The site on this DUF503 domain-containing protein from Desulfonatronospira poses a problem of mixed chemistry. Amides and charged groups project from a helix right beside hydrophobic side chains on that helix and a neighboring strand, so a binder must cover nonpolar surface without stranding polar groups. The binder here is a nanobody (VHH). All structures and binding changes described are a model's predictions, not experimental observations.

Target sequence: MMVGTLYINIRLHGITSLKAKRKISSSLKQKLKNKFNLAVAEIGSENSLDHLEIAMVTLANDKLRVEEILNKALQMVEAMSTDDLQEVKIEVF

Starting nanobody: QVQLQESGGGLVQPGGSLRLSCAASGSVASLDYVGWYRQPPGKQREWVATIFKKGLITYADSVKGRFAISRDNAKNTVYLQMNDLKPEDTAVYYCNAHLGGEDSWGQGTQVTVSS

Here is the predicted structure of the unmutated complex.
Amino acid sequence: MMVGTLYINIRLHGITSLKAKRKISSSLKQKLKNKFNLAVAEIGSENSLDHLEIAMVTLANDKLRVEEILNKALQMVEAMSTDDLQEVKIEVF
Amino acid sequence: QVQLQESGGGLVQPGGSLRLSCAASGSVASLDYVGWYRQPPGKQREWVATIFKKGLITYADSVKGRFAISRDNAKNTVYLQMNDLKPEDTAVYYCNAHLGGEDSWGQGTQVTVSS
């Protein structure tokens, strides 16, 4: 059993309320969960209007499969905007 | 389906450098991402690095700081510059491209790091 995590920190532009941020966060989390076998959570910076920090976790029976899932998830996020991605980290255990 | 061809592998001493090339049959700029993977002897294929369409780059921890992925859109080629090579970097290196829900793989190029 192999476990993989993907951490992202997204710079937000023009967000003026936490309600608006939650809408963005919820939409992104739902798209990721609908497409991939992932658990997704917002972690940290919850009161920030400038950053959205999201972590994802998946598991599979081999490292290659975990890495493929996480790269595809990251492709979806990058396609939405690379101007907003400030930090990305993939780990596999 | 994109066709990929790796080149640049060979035998090198520890501490040495190699640059691998992955030539694509079409526009490399249009691919969702291109990645490098490697398969060490007797082990599973493992991820090394990815360059995404908009220029985001990610590395596996084991190669971060030693390897550099880059892209030349004019030549439709992705590169993996490998520096400070170690015996554990010995593997067949494969490039992988993703476009529109489909993955393509090259045939692989052998890298051997041995004194």

Numbering is sequential along each chain rather than by an antibody scheme, and replacements always refer to the binder. At the start, CDR1 residues Asp32 and Tyr33 lie against target Gln75. In CDR2, Thr50 hydrogen-bonds to target Asn71, while positions 52 to 58 cover target Leu74, Glu78 and Val88. Framework Tyr37 and Trp47 reach target Leu64, Glu67 and Ile90, and CDR3 Asp103 forms a salt bridge with target Lys72. This design is the initial running best.

The first mutant combines Y33L, K54L and T58M, and the predicted effect is strongly negative. No reliable complex emerges. Binder Tyr33 had packed on target Lys72 and Gln75, Lys54 had hydrogen-bonded around target Glu78 and Ala79, and Thr58 had touched target Val88. Leucines may suit the polar helix surface poorly, but the replacements cannot be separated.

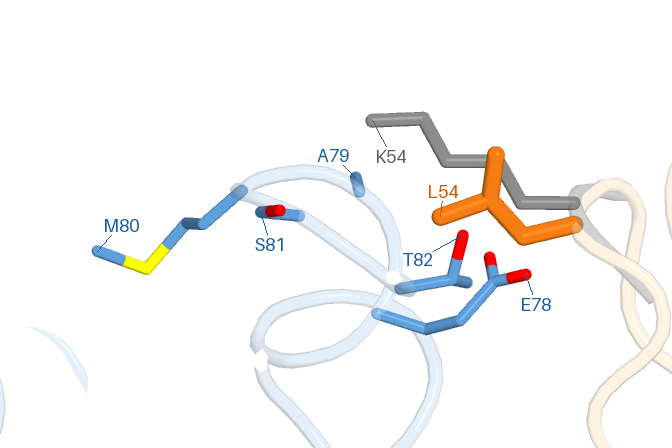
K54L overlaid on the earlier pose near target Glu78, Ala79 and Thr82, with the old side chain gray, the new one orange and target residues blue. Each close-up shows one of several predicted models, with close polar atoms joined by dashes; the description keeps to bonds found in a majority of the models.

Y33W, T50R and F52V together have a large negative predicted effect, leaving the binding mode uncertain. Arginine is much longer than the threonine that bonded to target Asn71, and valine probably cannot span target Leu74, Gln75 and Glu78 as binder Phe52 did.

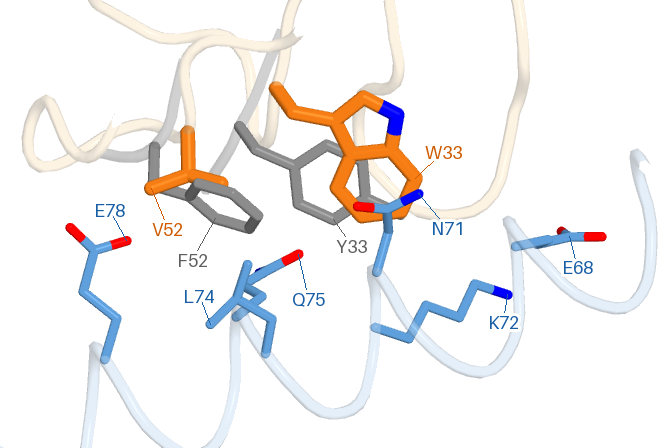
Y33W and F52V with target Asn71, Lys72, Leu74, Gln75 and Glu78.

For F52H, T58V and G100N, the prediction is again strongly negative, with no dependable pose. Histidine puts a more polar ring beside target Leu74, a possible cause. The small change next to target Val88 and the replacement of CDR3 Gly100, which had no steady contact, cannot be judged apart from it.

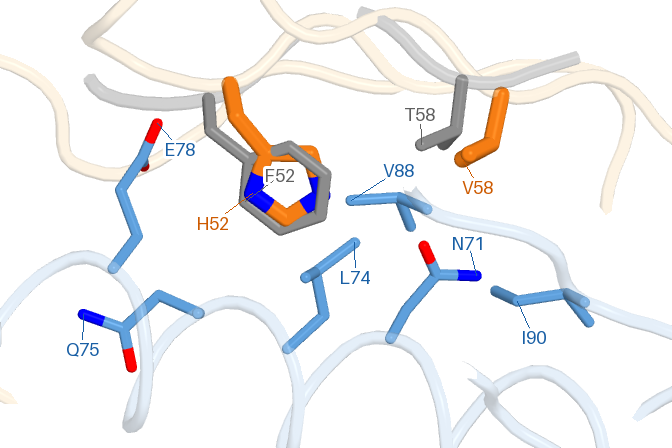
F52H and T58V near target Leu74, Gln75, Val88 and Ile90.

Pairing K54R with T58V gives a positive predicted effect. Binder Arg54 keeps the backbone hydrogen bond to target Glu78 and bonds to the backbone of target Ser81 instead of Ala79. Binder Val58, with a methyl in place of threonine's hydroxyl, packs on target Ile90 as well as Val88, a plausible match for this hydrophobic strand. Framework Gln44 also gains contact with target Asp62. Both replacements enter the running best.

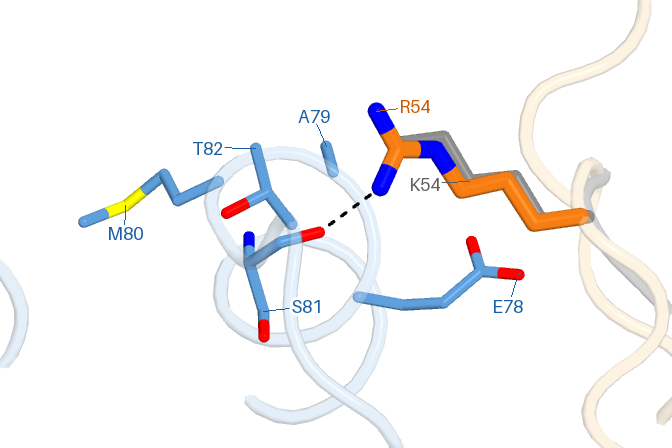
K54R beside target Glu78, Ala79 and Ser81.

With F52H and R54K, the predicted effect is sharply negative, and the model cannot place the binder with confidence. Lysine at 54 was already accommodated in the starting design, so suspicion falls on the loss of the phenyl ring against target Leu74 and Gln75.

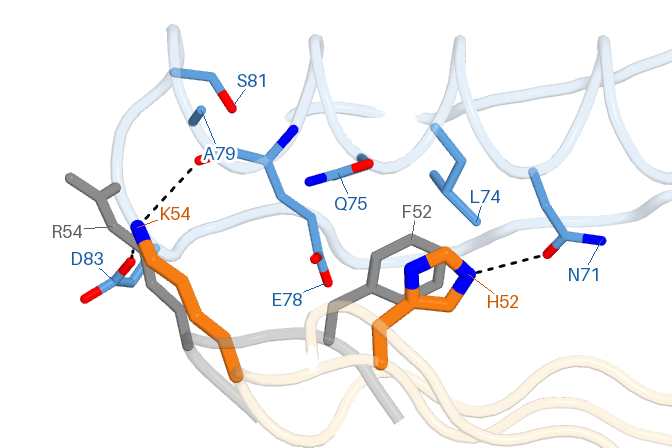
F52H and R54K among target Leu74, Gln75, Glu78 and Ser81.

A mutant carrying F52L and D103Y shows a negative predicted effect. Binder Leu52 reaches the same target residues as phenylalanine, but Tyr103 gives up the salt bridge to target Lys72 and finds no steady partner. Binder Leu56 also slips off target Leu74 and Glu78. A new contact between binder Tyr33 and target Asn71 apparently does not compensate.

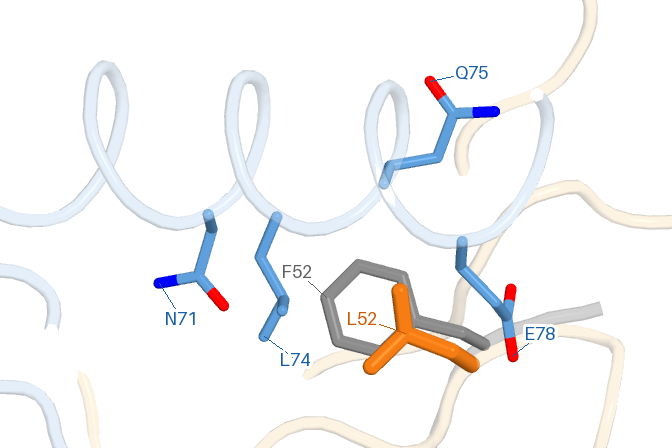
F52L against target Asn71, Leu74, Gln75 and Glu78.

T50Q with K53D is predicted to have a strongly negative effect, and no clear pose results. Glutamine may be too long to reproduce the hydrogen bond to target Asn71. Binder Lys53 only grazed target Glu78, but aspartate there would bring like charges close together.

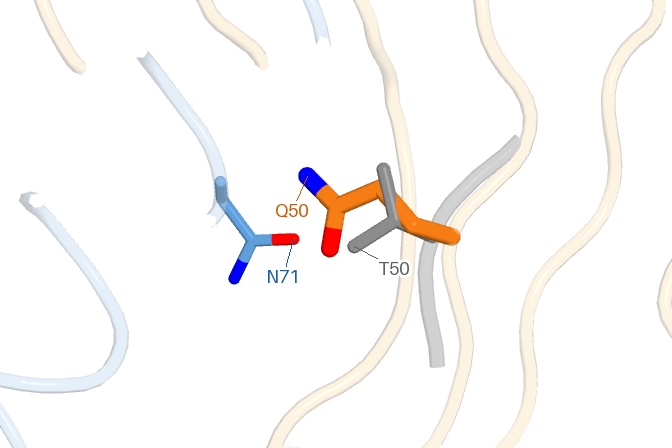
T50Q next to target Asn71.

The combination of Y33W, R54Y and L56F is also strongly negative in the prediction. Without a trustworthy complex, the cause is open. Bulky rings may crowd target Gln75 and Glu78, or fit badly where binder Leu56 lay against target Leu74, Glu78, Leu85 and Val88.

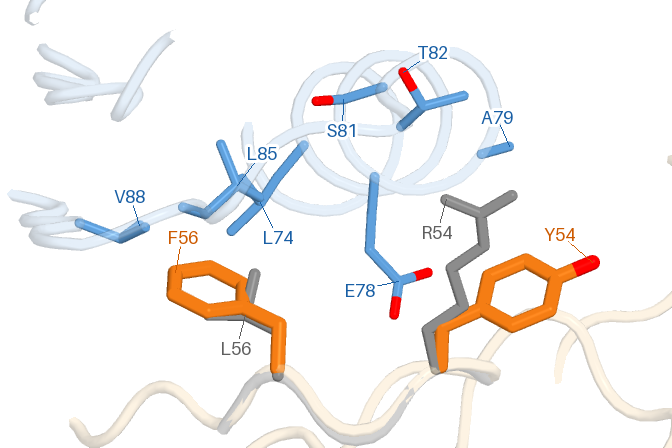
L56F and R54Y superimposed on the earlier pose, near target Leu74, Glu78, Ser81, Leu85 and Val88.

S30D and R54K have an essentially neutral predicted effect, so the running best stands. Binder position 30 makes no steady contact either way. Binder Lys54 bonds to the backbone of target Glu78, Ala79 and Ser81, and binder Lys53 and Leu56 add backbone hydrogen bonds to Glu78, without net benefit. Lysine and arginine thus look interchangeable at 54, which suggests that T58V supplied the earlier gain.

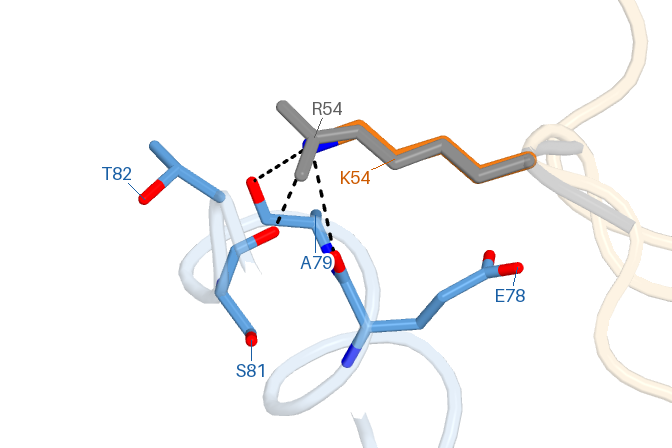
R54K with target Glu78, Ala79 and Ser81.

When T50S, K53Y and G55L are introduced, the predicted effect is heavily negative and the pose becomes unreliable. Serine retains a hydroxyl that could reach target Asn71. Binder positions 53 and 55 had scarcely touched target Glu78, so lost contacts explain little; replacing glycine may instead strain the CDR2 turn.

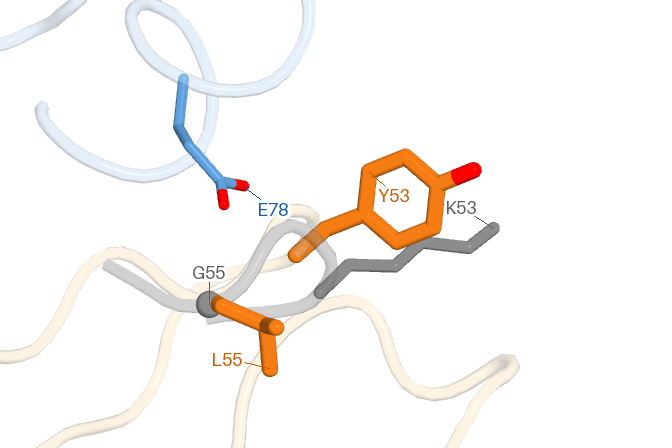
K53Y and G55L placed on the earlier pose beside target Glu78.

The prediction for D32N plus T50I is strongly negative, with no settled binding mode. Asparagine roughly preserves the shape of binder Asp32 against target Gln75, though not its charge. Isoleucine has no side-chain group able to hydrogen-bond to target Asn71, making it the likelier culprit.

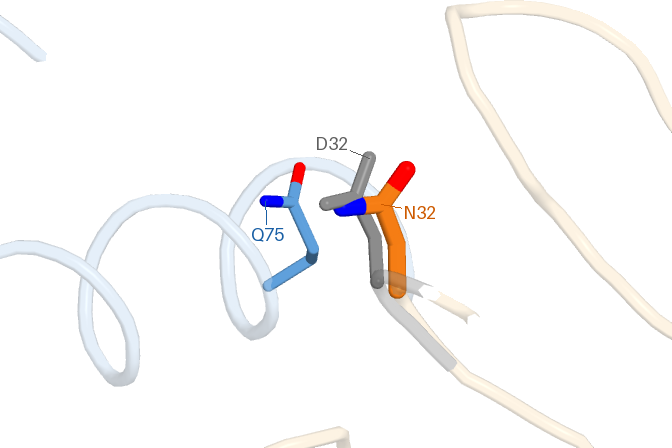
D32N beside target Gln75.

Y33E and F52L yield a large negative predicted effect and no credible complex. Leu52 kept its contacts in an earlier mutant, which points toward Glu33. A carboxylate could in principle pair with target Lys72, but it lacks the broad ring that binder Tyr33 laid over that residue and Gln75.

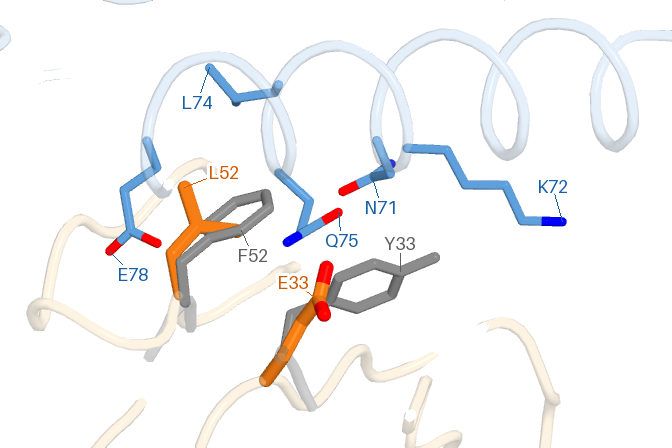
F52L and Y33E mapped onto the earlier pose near target Lys72, Leu74 and Gln75.

For the mutant with T50V, F52L and R54T, the predicted effect is steeply negative. Its placement on the target is unresolved. Valine mimics threonine's shape but lacks the hydroxyl for target Asn71, and Thr54 is probably too short to reach the backbone of target Ser81.

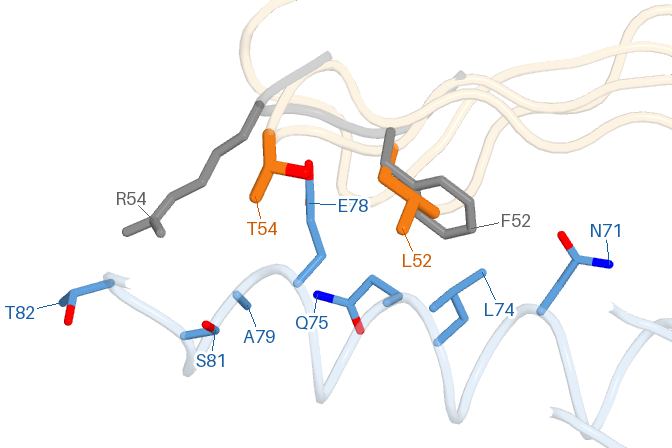
F52L and R54T set on the earlier pose by target Leu74, Gln75, Glu78 and Ser81.

D32F, L56V and H98F together produce a strongly negative predicted effect. A pose survives, but the interface thins. Binder Phe32 leaves target Gln75, and Phe98 only brushes target Lys72, on which histidine had packed. The shorter Val56 keeps target Leu85 and Val88 but loses Leu74 and Glu78, and binder Gln44 leaves target Asp62. Added hydrophobic rings seem to find little use along this polar stretch of helix.

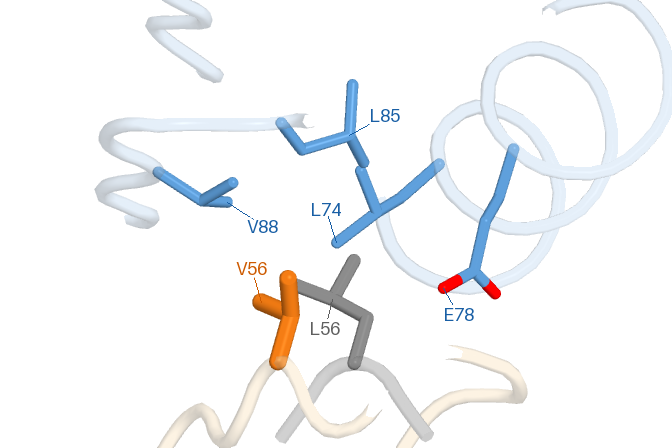
L56V with target Leu74, Glu78, Leu85 and Val88.

With D32H and Y33R, the predicted effect is very negative. Binder His32 still packs on target Gln75, while Arg33 trades the tyrosine's packing for a hydrogen bond to Gln75. The salt bridge between binder Asp103 and target Lys72 disappears, as does the contact of binder Gln44 with target Asp62. Extra positive charge near Lys72 may be responsible, and relief of the like-charge pairing between binder Asp61 and target Glu91 does not offset it.

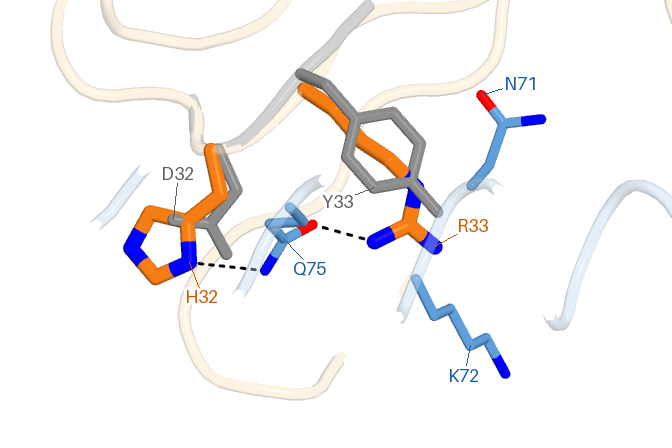
Y33R and D32H near target Asn71, Lys72 and Gln75.

Combining V28I, R54K and L56N has a positive predicted effect. Binder Asn56 gives up packing on target Leu74 and Val88, keeps Leu85, and hydrogen-bonds to Glu78. Binder Lys54 holds the backbone of target Glu78 and Ser81, Lys53 adds a backbone bond to Glu78, and Phe52 shifts its contact from Glu78 to target Asn71. Since position 28 stays off the target and R54K looked neutral before, the gain probably comes from offering the carboxylate an amide partner. This mutant becomes the running best.

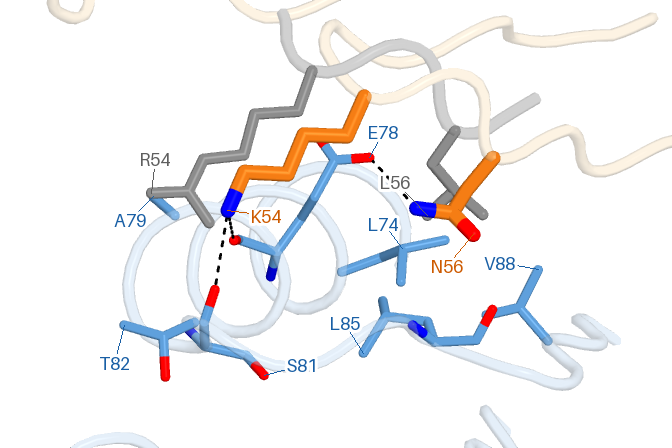
R54K and L56N around target Glu78, Ser81 and Leu85.

T50I with V58I gives a strongly negative prediction and no convincing pose. Isoleucine at 50 again removes the hydrogen-bonding partner of target Asn71. The larger side chain at 58 might also overfill the space that valine occupies against target Leu74, Val88 and Ile90.

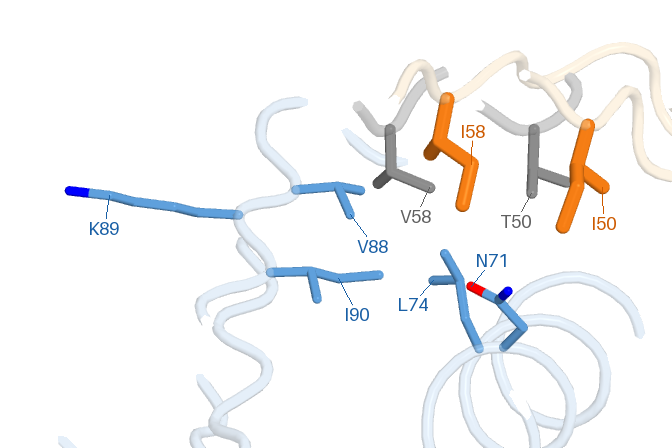
V58I and T50I near target Asn71, Leu74, Val88 and Ile90.

For T50N and Y59G, the predicted effect is positive. Binder Asn50 preserves the hydrogen bond to target Asn71, plausibly because a short amide can both donate and accept. Position 59 makes only glancing contact with target Ile90 before and after, and binder Trp47 loses its backbone bond to target Glu67. These contacts do not explain the gain or assign it to either replacement. Both are carried forward.

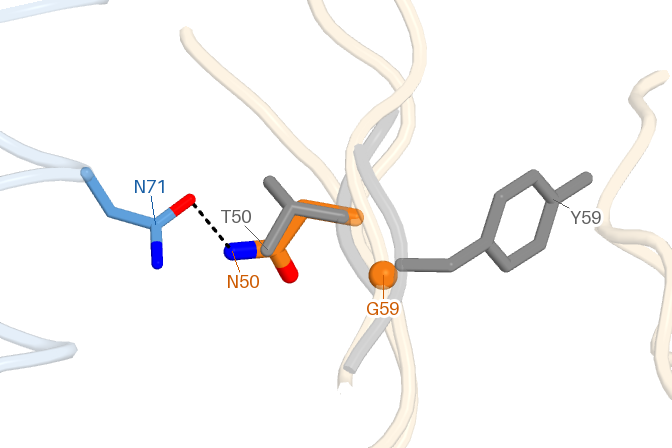
T50N and Y59G, with target Asn71.

This mutant is the best design overall, with a confidently modelled interface and far better predicted binding than the start. It carries V28I, T50N, L56N, T58V and Y59G, and position 54 has returned to lysine.

Final nanobody: QVQLQESGGGLVQPGGSLRLSCAASGSIASLDYVGWYRQPPGKQREWVANIFKKGNIVGADSVKGRFAISRDNAKNTVYLQMNDLKPEDTAVYYCNAHLGGEDSWGQGTQVTVSS

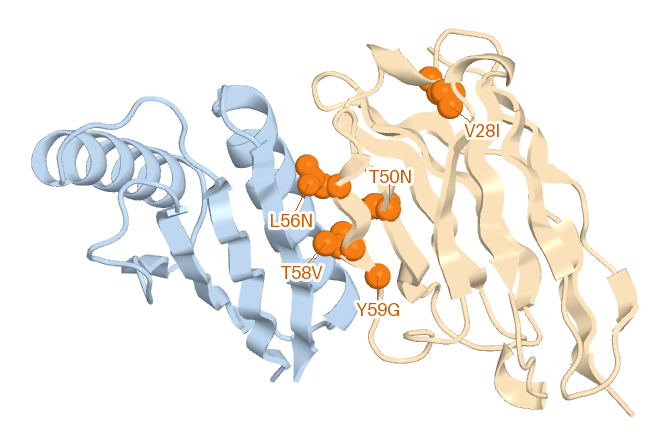
The final complex, with the target pale blue, the binder pale orange and side chains that differ from the start as orange spheres.

The predictions favor a binder whose CDR2 matches the target's chemistry position by position, although every inference rests on grouped replacements. Position 50 does best with a short hydrogen-bonding side chain, asparagine or threonine, facing target Asn71. Phenylalanine at 52 covers target Leu74 and Gln75. Lysine or arginine at 54 and asparagine at 56 engage target Glu78 and the backbone just beyond it, while valine at 58 fits the hydrophobic patch of target Leu74, Val88 and Ile90. Binder Asp32 and Tyr33 against target Gln75, and framework Tyr37 and Trp47 against target Leu64, Glu67 and Ile90, complete the interface.

The predictions disfavor mutants with nonpolar or long side chains at binder position 50, smaller or more polar ones at 52, charges at 33, or added bulk at 53 to 56 in the CDR2 turn. Like charges remain close between binder Asp61 and target Glu91, and between binder Lys64 and target Lys89; replacements at those binder positions are untested.